User: The target is an ArnR1-like winged helix-turn-helix domain-containing protein from Metallosphaera, possibly just one domain of it: MKSRRTSIEIVADILEVVSSGSGSKSSVMKNANLSEGLAGKYLDILRSKGLIDYVEGSYKLTEKGRQMLANFREIRKLELRLNELLNSTISQLS
My starting design is a 66-residue minibinder: SRLERRLERRLLRSPRVRRAMFDYVRRVARIRAALGGEVTDADVDAAFRRAREIVRRFAREEAADQ

The two are predicted to dock like this:
């Protein structure tokens, strides 16, 4: 059963899509799996926070947006490293 | 299960595991602050619950393999 994404997860998905060069609203809707209303809402929020700009017909990451995406990518790496630490820790306890 | 809870407790006592959980919470809180303005106690609690759920899921899967 698919649970609803949090707003943080939606932001991460949008920043990834925009970073890949697919920065139109329709591309965000398709690739981040968002309705038109939600995509418009989040794109407006991200632009107001200075994370994306509308440039030459599409949304692009700002420097602040690139730093935010790097933070999301680091969170994913931390989850993987936590799993590695758990495996190592169990081996030492056994 | 009893084995699951025992494994979870032992994992949570590890300083390396606790440090990784705090690093995770810290980074999530920084992202929340950048998006929402203020980081509340509820935001920190939610991040800790997420990190602890990762540990609990690992302990559950490990116990099932026994």
């Amino acid at each position: 059963m698919k649970s609803r994404r949090t707003s943080i997860e939606i932001v991460a998905d949008i920043l990834e899509v925009v970073s890949s060069g697919s920065g139109s609203k329709s591309s965000v809707m398709k690739n981040a799996n968002l309705s038109e209303g939600l995509a418009g809402k989040y794109l407006d929020i991200l632009r107001s926070k200075g994370l994306i700009d509308y440039v030459e017909g599409s949304y692009k990451l700002t420097e602040k947006g690139r730093q935010m995406l790097a933070n999301f990518r680091e969170i994913r790496k931390l989850e993987l490293r936590l799993n590695e630490l758990l495996n190592s820790t169990i081996s030492q306890l056994s | 299960s009893r084995l699951e809870r025992r494994l979870e407790r032992r994992l949570l006592r590890s300083p390396r595991v606790r440090r990784a959980m705090f690093d995770y919470v810290r980074r999530v809180a920084r992202i929340r602050a950048a998006l929402g303005g203020e980081v509340t106690d509820a935001d920190v609690d939610a991040a800790f619950r997420r990190a602890r759920e990762i540990v609990r899921r690992f302990a559950r899967e490990e116990a099932a393999d026994q």
Where does it sit?

Reply: Its three helices lie along a largely hydrophobic, helical stretch of the target from M68 to L93, with further contacts at the target's E9, V11 and K49. All structures and binding changes here are computed, and none is confirmed by measurement. Each step changes the binder and is compared with the reference, the best design so far.

User: Does L to H at position 11 strengthen, weaken or preserve binding?

Reply: It weakens binding, by this estimate. In the binder's first helix, L11 rests against the target's L86, T89 and I90. With histidine, no reliable bound structure emerges, perhaps because a polar ring suits that greasy patch poorly. The starting design remains the reference.

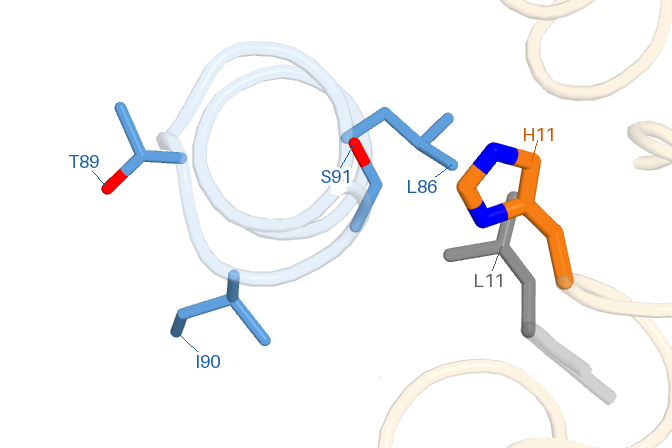
L to H at position 11 near the target's L86, T89 and I90, with the old side chain gray, the new one orange and target residues blue. Dashes in these pictures mark polar contacts in a single prediction; the discussion ignores those that don't recur across predictions.

User: Does the variant with L to W at position 35 outperform the reference?

Reply: Yes, it is predicted to outperform it. On the second helix, L35 touches the target's V11 and makes a backbone hydrogen bond to K49. Tryptophan keeps both and also packs against I8, I45, L46, K49 and L51, so its broad ring probably fills a hydrophobic pocket better. This becomes the reference.

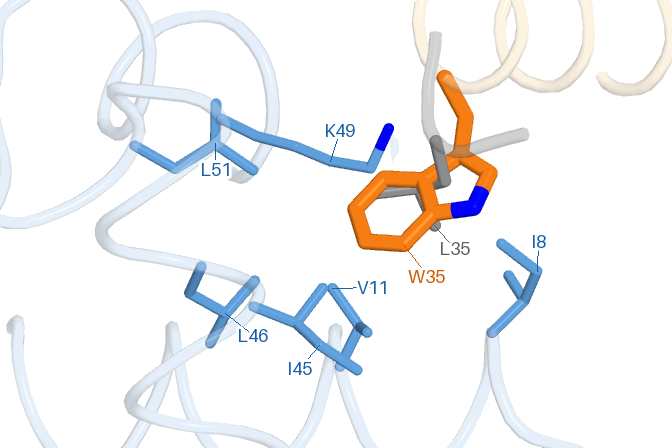
L to W at position 35, with the target's I8, V11, I45, L46, K49 and L51.

User: Do L to H at position 11 and R to E at position 16 give the target a stronger partner?

Reply: No, a weaker one, as modelled. H11 keeps the target's L86 but loses T89, while E16, on the second helix, touches L85 as arginine does. The binder's V17 also loses L86. Histidine is the likelier culprit, given its effect alone, and the pair is dropped.

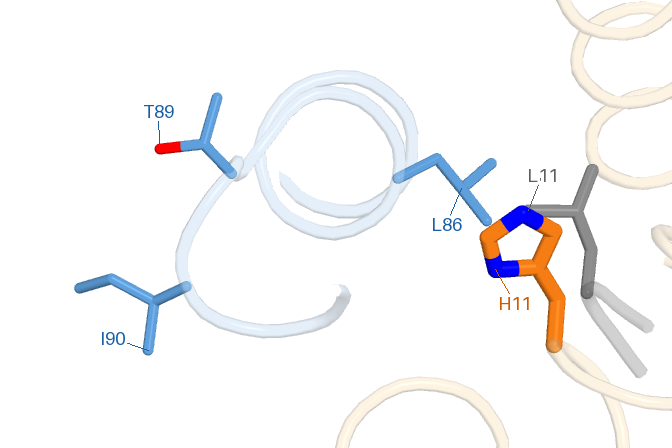
L to H at position 11, with the target's L86, T89 and I90.

User: Do I to V at position 31, F to Q at position 48 and E to V at position 62 make this a weaker binder?

Reply: Not weaker; stronger, in fact, by prediction. V31 keeps isoleucine's contacts with the target's N71, F72 and I75. On the third helix, position 48 has no lasting target contact either way, and V62 only grazes I90, which glutamate packs against. These contacts neither explain the gain nor single out a substitution. All three enter the reference.

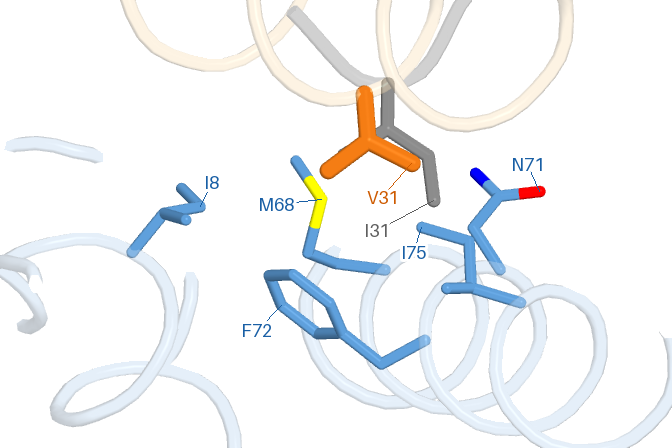
I to V at position 31, with the target's I8, M68, N71, F72 and I75.

User: Identify the impact of R to Q at position 10, R to I at position 27 and V to M at position 28.

Reply: Predicted binding strength decreases. Q10 still meets the target's L93, and M28 still meets I75. I27 keeps E74, I75 and L78 but cannot make arginine's hydrogen bond to N71, and the binder's A20 loses L82. The cause could lie with any of the three, and none is kept.

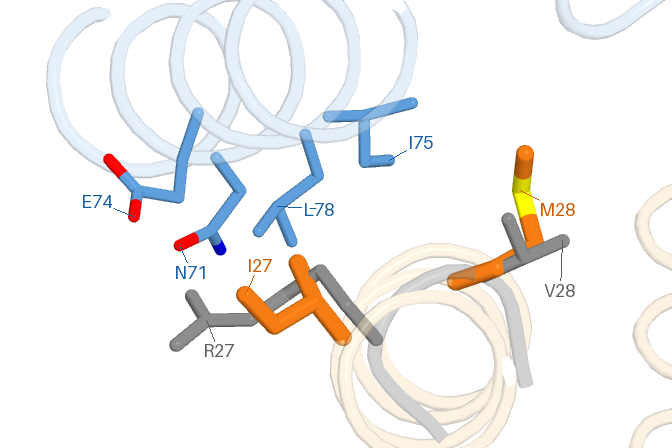
R to I at position 27 and V to M at position 28, with the target's N71, E74, I75 and L78.

User: On the current reference, does L to H at position 11 alone leave binding intact?

Reply: No, it is predicted to impair binding severely. H11 still touches the target's L86, T89 and I90, but the binder's L7 loses I90 and its V17 loses T89. Burying polar ring nitrogens among hydrophobic side chains is probably costly even when the contacts persist. Leucine stays.

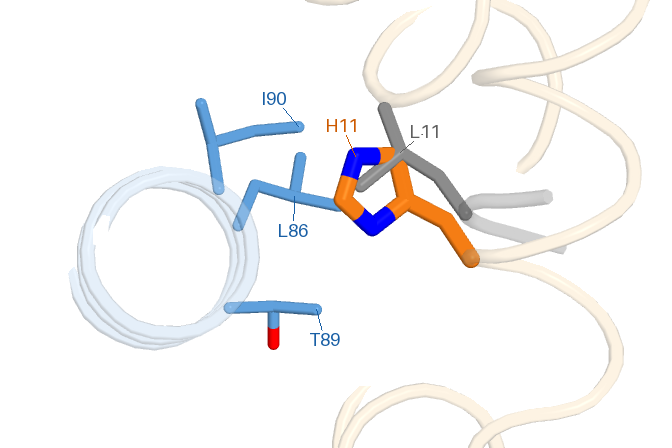
L to H at position 11, with the target's L86, T89 and I90.

User: What is your estimate for R to M at position 10, S to D at position 14 and F to W at position 58?

Reply: They greatly weaken binding, by this estimate. M10 keeps the target's L93, and D14, in a loop, skims T89 as serine does. W58 keeps L86, N87 and I90 and adds a hydrogen bond to N87, yet the binder's L7 and L11 both lose I90. The larger ring may crowd the first helix, though its effect is not isolated. The reference stands.

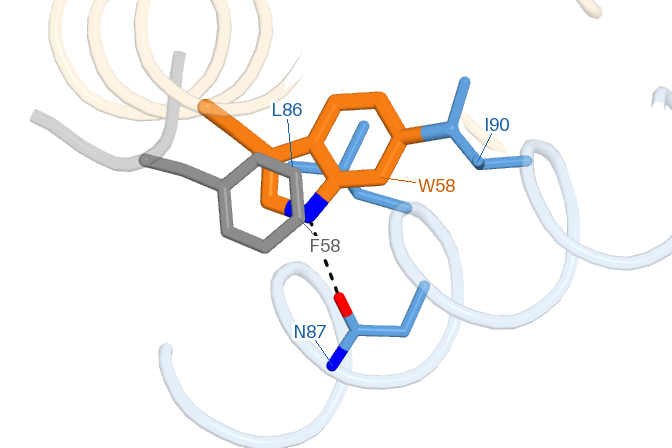
F to W at position 58, with the target's L86, N87 and I90.

User: Does the variant with R to N at both positions 27 and 30 outperform the reference?

Reply: No, it underperforms in the prediction. N27 reaches only the target's L78, giving up N71, E74 and I75, while position 30 makes no stable contact before or after. Asparagine tends to destabilize helices, so two close together may unsettle the second helix. Neither is adopted.

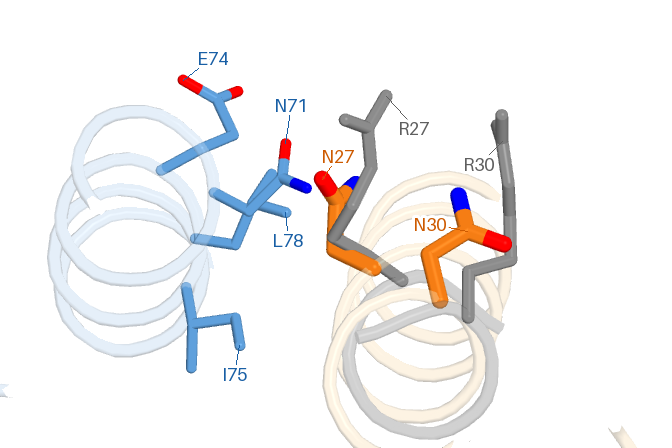
R to N at positions 27 and 30, with the target's N71, E74, I75 and L78.

User: Does R to I at position 16 give the target a stronger partner?

Reply: No, an equivalent one, as computed. Both side chains lie against the target's L85, which suggests that this contact needs some carbon surface but no positive charge. The reference keeps arginine.

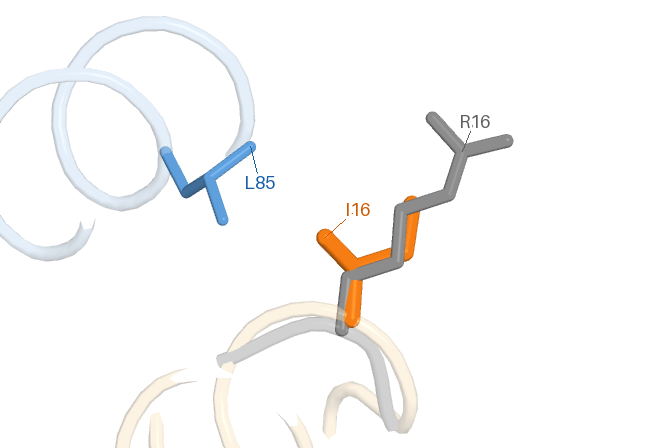
R to I at position 16, with the target's L85.

User: Do V to A at position 28 and F to N at position 58 make this a weaker binder?

Reply: Yes, a weaker binder is predicted. A28 still touches the target's I75. N58 keeps L86 and hydrogen-bonds to N87, but loses phenylalanine's packing against N87 and I90. A polar bond may be a poor trade for that hydrophobic cover, although the smaller residue at 28 could contribute. Both are discarded.

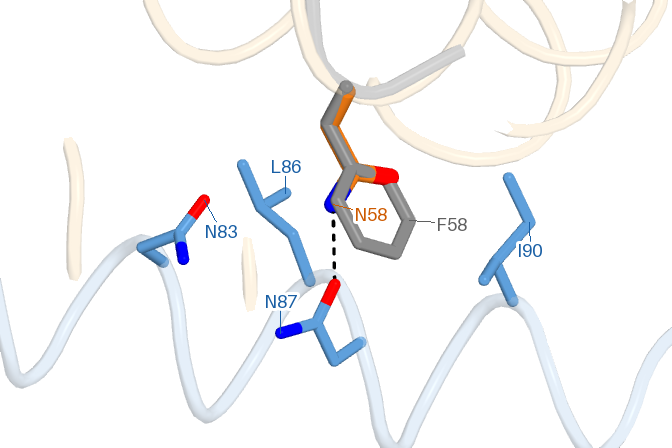
F to N at position 58, with the target's N83, L86, N87 and I90.

User: Identify the impact of L to K at position 7 and R to A at position 57.

Reply: Computed binding strength is essentially unaffected. K7 meets the target's I90 as leucine does, plausibly through its long carbon chain. A57 gives up arginine's salt bridge to the target's E79, so that bridge appears dispensable. The reference is unchanged.

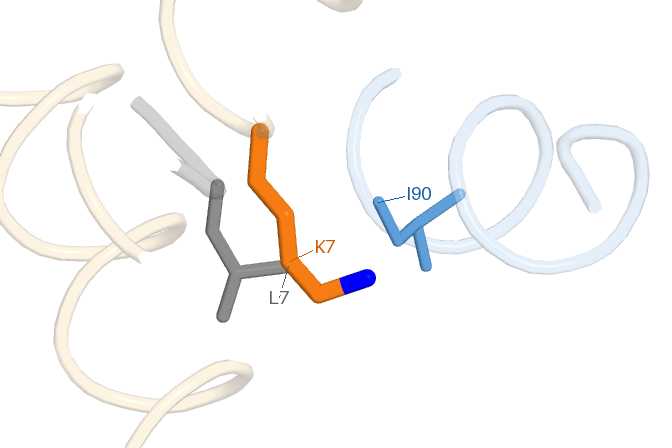
L to K at position 7, with the target's I90.

User: Does V to E at position 31 leave binding intact?

Reply: No, it impairs predicted binding. Glutamate keeps the target's N71 and I75 and gains a hydrogen bond to N71, but loses F72. A charged group probably fits badly where valine or isoleucine covers that aromatic ring. Valine stays.

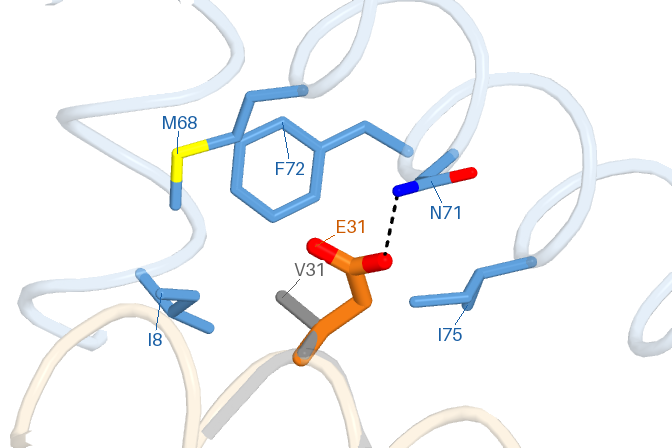
V to E at position 31, with the target's I8, M68, N71, F72 and I75.

User: Does W to Y at position 35 strengthen, weaken or preserve binding?

Reply: It preserves binding, by this estimate. Tyrosine keeps the target's I8, V11, K49 and L51, along with the backbone hydrogen bond, and exchanges I45 and L46 for M68. Either aromatic ring seems to serve this pocket. The reference retains tryptophan.

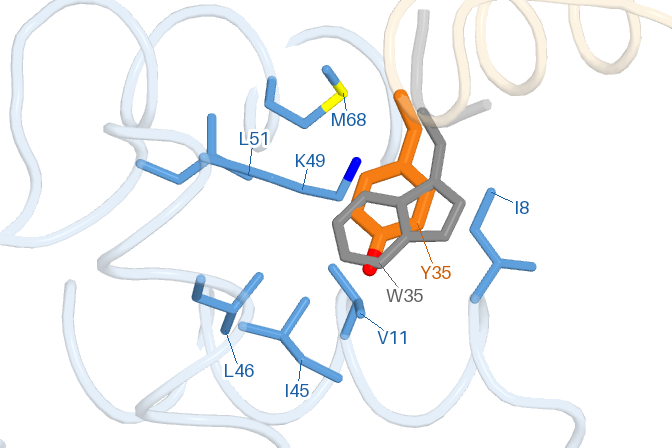
W to Y at position 35, with the target's I8, V11, I45, L46, K49, L51 and M68.

User: Does the variant with R to F at position 27 outperform the reference?

Reply: No, it is expected to underperform. Phenylalanine lies against the target's N71, E74, I75 and L78 without arginine's hydrogen bond to N71. That bond also disappears in the previous step at no apparent cost, so a likelier problem is a rigid, bulky ring on this partly polar surface. It is not carried forward.

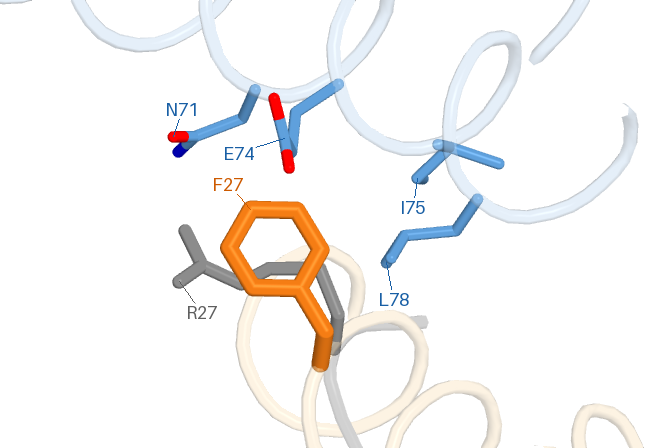
R to F at position 27, with the target's N71, E74, I75 and L78.

User: Do V to L at position 28 and W to Y at position 35 give the target a stronger partner?

Reply: No, an equivalent one, in the prediction. L28 only brushes the target's I8 and I75, where valine packs against I75. Y35 now holds just V11 and K49, with the backbone bond intact. The contacts do not explain why this thinner packing is tolerated. The reference stays.

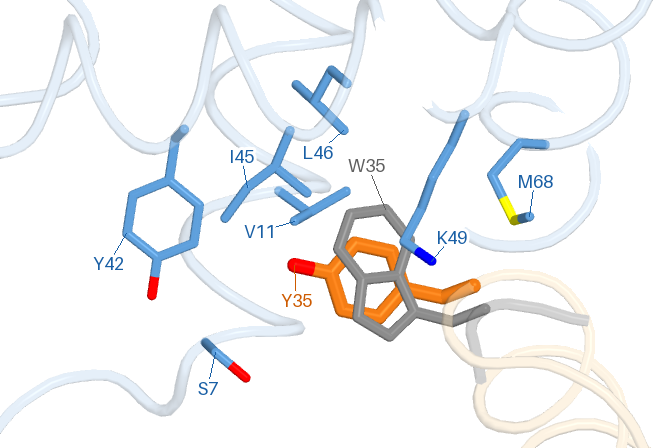
W to Y at position 35, with the target's V11, I45, L46, K49 and M68.

User: Do R to V at position 16, I to T at position 54 and V to F at position 55 make this a weaker binder?

Reply: Yes, a far weaker one is predicted, with no dependable bound structure. In the reference, R16 meets the target's L85, I54 meets E79 and L82, and V55 meets L86. Since position 16 tolerates isoleucine, I suspect polarity at 54 or bulk at 55, but neither is tested alone. All three are dropped.

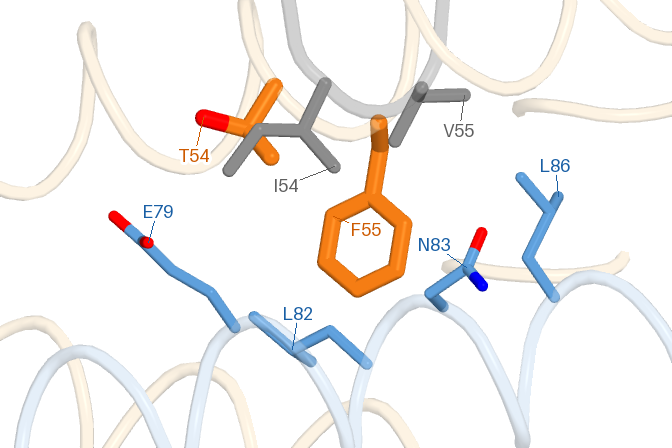
I to T at position 54 and V to F at position 55, with the target's E79, L82, N83 and L86.

User: Identify the impact of V to Y at position 17, A to T at position 20 and R to I at position 27.

Reply: Modelled binding strength decreases sharply. Y17 leaves the target's L86 and T89 for L82, T20 spreads from L82 onto R81 and L85, and I27 loses L78 and the hydrogen bond to N71. The binder's M21 also loses L82, and its first helix changes partners. Larger residues at 17 and 20 may disturb a close fit, though the blame cannot be divided. None is kept.

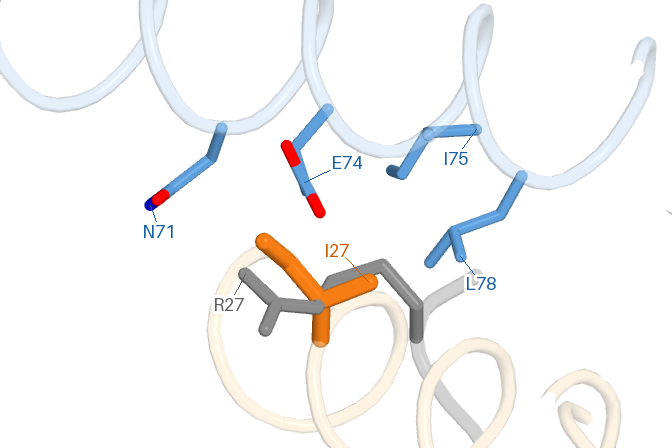
R to I at position 27, with the target's N71, E74, I75 and L78.

User: Do L to F at position 11, A to Y at position 34 and W to Q at position 35 leave binding intact?

Reply: No, they badly impair predicted binding, and the binder shifts on the target. F11 lands on the target's L78, E79 and L82, away from leucine's patch. Y34 loses alanine's light touch on M68, and Q35 leaves the pocket altogether. Disturbing both ends of the interface at once plausibly explains the shift. The reference holds.

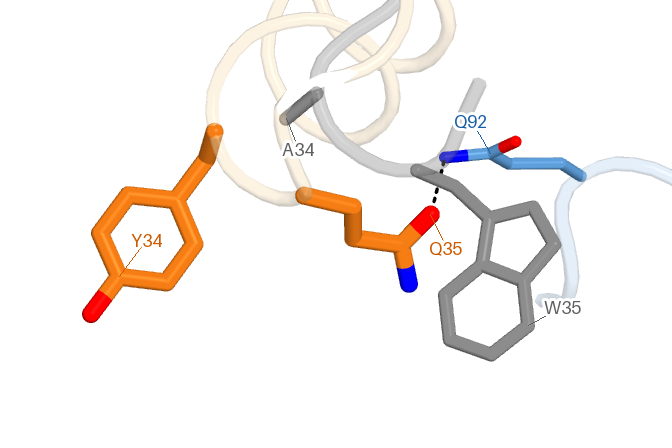
W to Q at position 35 and A to Y at position 34, with the old binder laid onto the new pose and the target's Q92 drawn.

User: What is your estimate for R to E at position 16 and R to A at position 27?

Reply: They strengthen binding, by this estimate. E16 keeps the target's L85. A27 gives up N71 and E74 and just grazes I75 and L78, while the binder's A34 settles against M68 and its R50 comes near the target's like-charged K2. These contacts do not readily explain the gain. Alanine's preference for helices or the binder's reduced positive charge may help, but neither substitution is isolated. Both enter the reference.

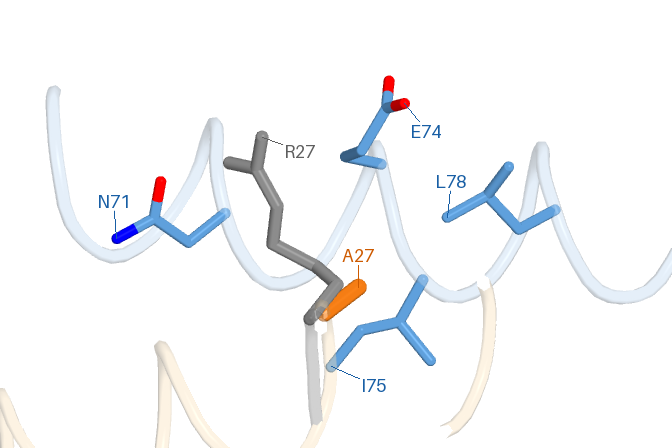
R to A at position 27, with the target's N71, E74, I75 and L78.

User: Which design is best overall?

Reply: This latest reference, which is predicted to bind far better than the start, with a confidently modelled interface. It carries E16, A27, V31, W35, Q48 and V62.
Its sequence is: SRLERRLERRLLRSPEVRRAMFDYVRAVARVRAAWGGEVTDADVDAAQRRAREIVRRFAREVAADQ

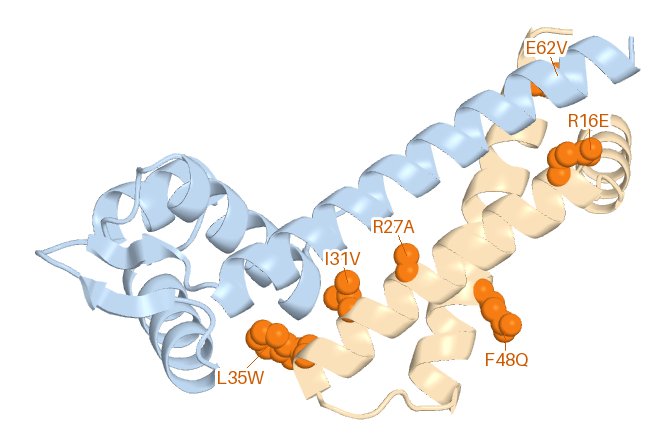
The whole final complex, with the target pale blue, the binder pale orange and side chains that differ from the start as orange spheres.

User: What does this target want from a binder?

Reply: The predictions favor hydrophobic contact at both ends of the site. At one end, binder position 35 does best with tryptophan or tyrosine in the pocket around the target's I8, V11 and K49, and position 31 with a branched nonpolar residue against F72 and I75. At the other, leucine at 11 suits the target's L86, T89 and I90. The best design also keeps the binder's V17, A20, I54, V55 and F58 along the target's L82 to I90, though these are only tested in combinations.

Positions 7 and 16 appear tolerant, and arginine is not required at 27 or 57. The predictions argue against histidine at 11, glutamate at 31 and phenylalanine at 27 and, less directly, against resizing 58 or enlarging 17 and 55. They also suggest that an added hydrogen bond does not make up for lost hydrophobic packing.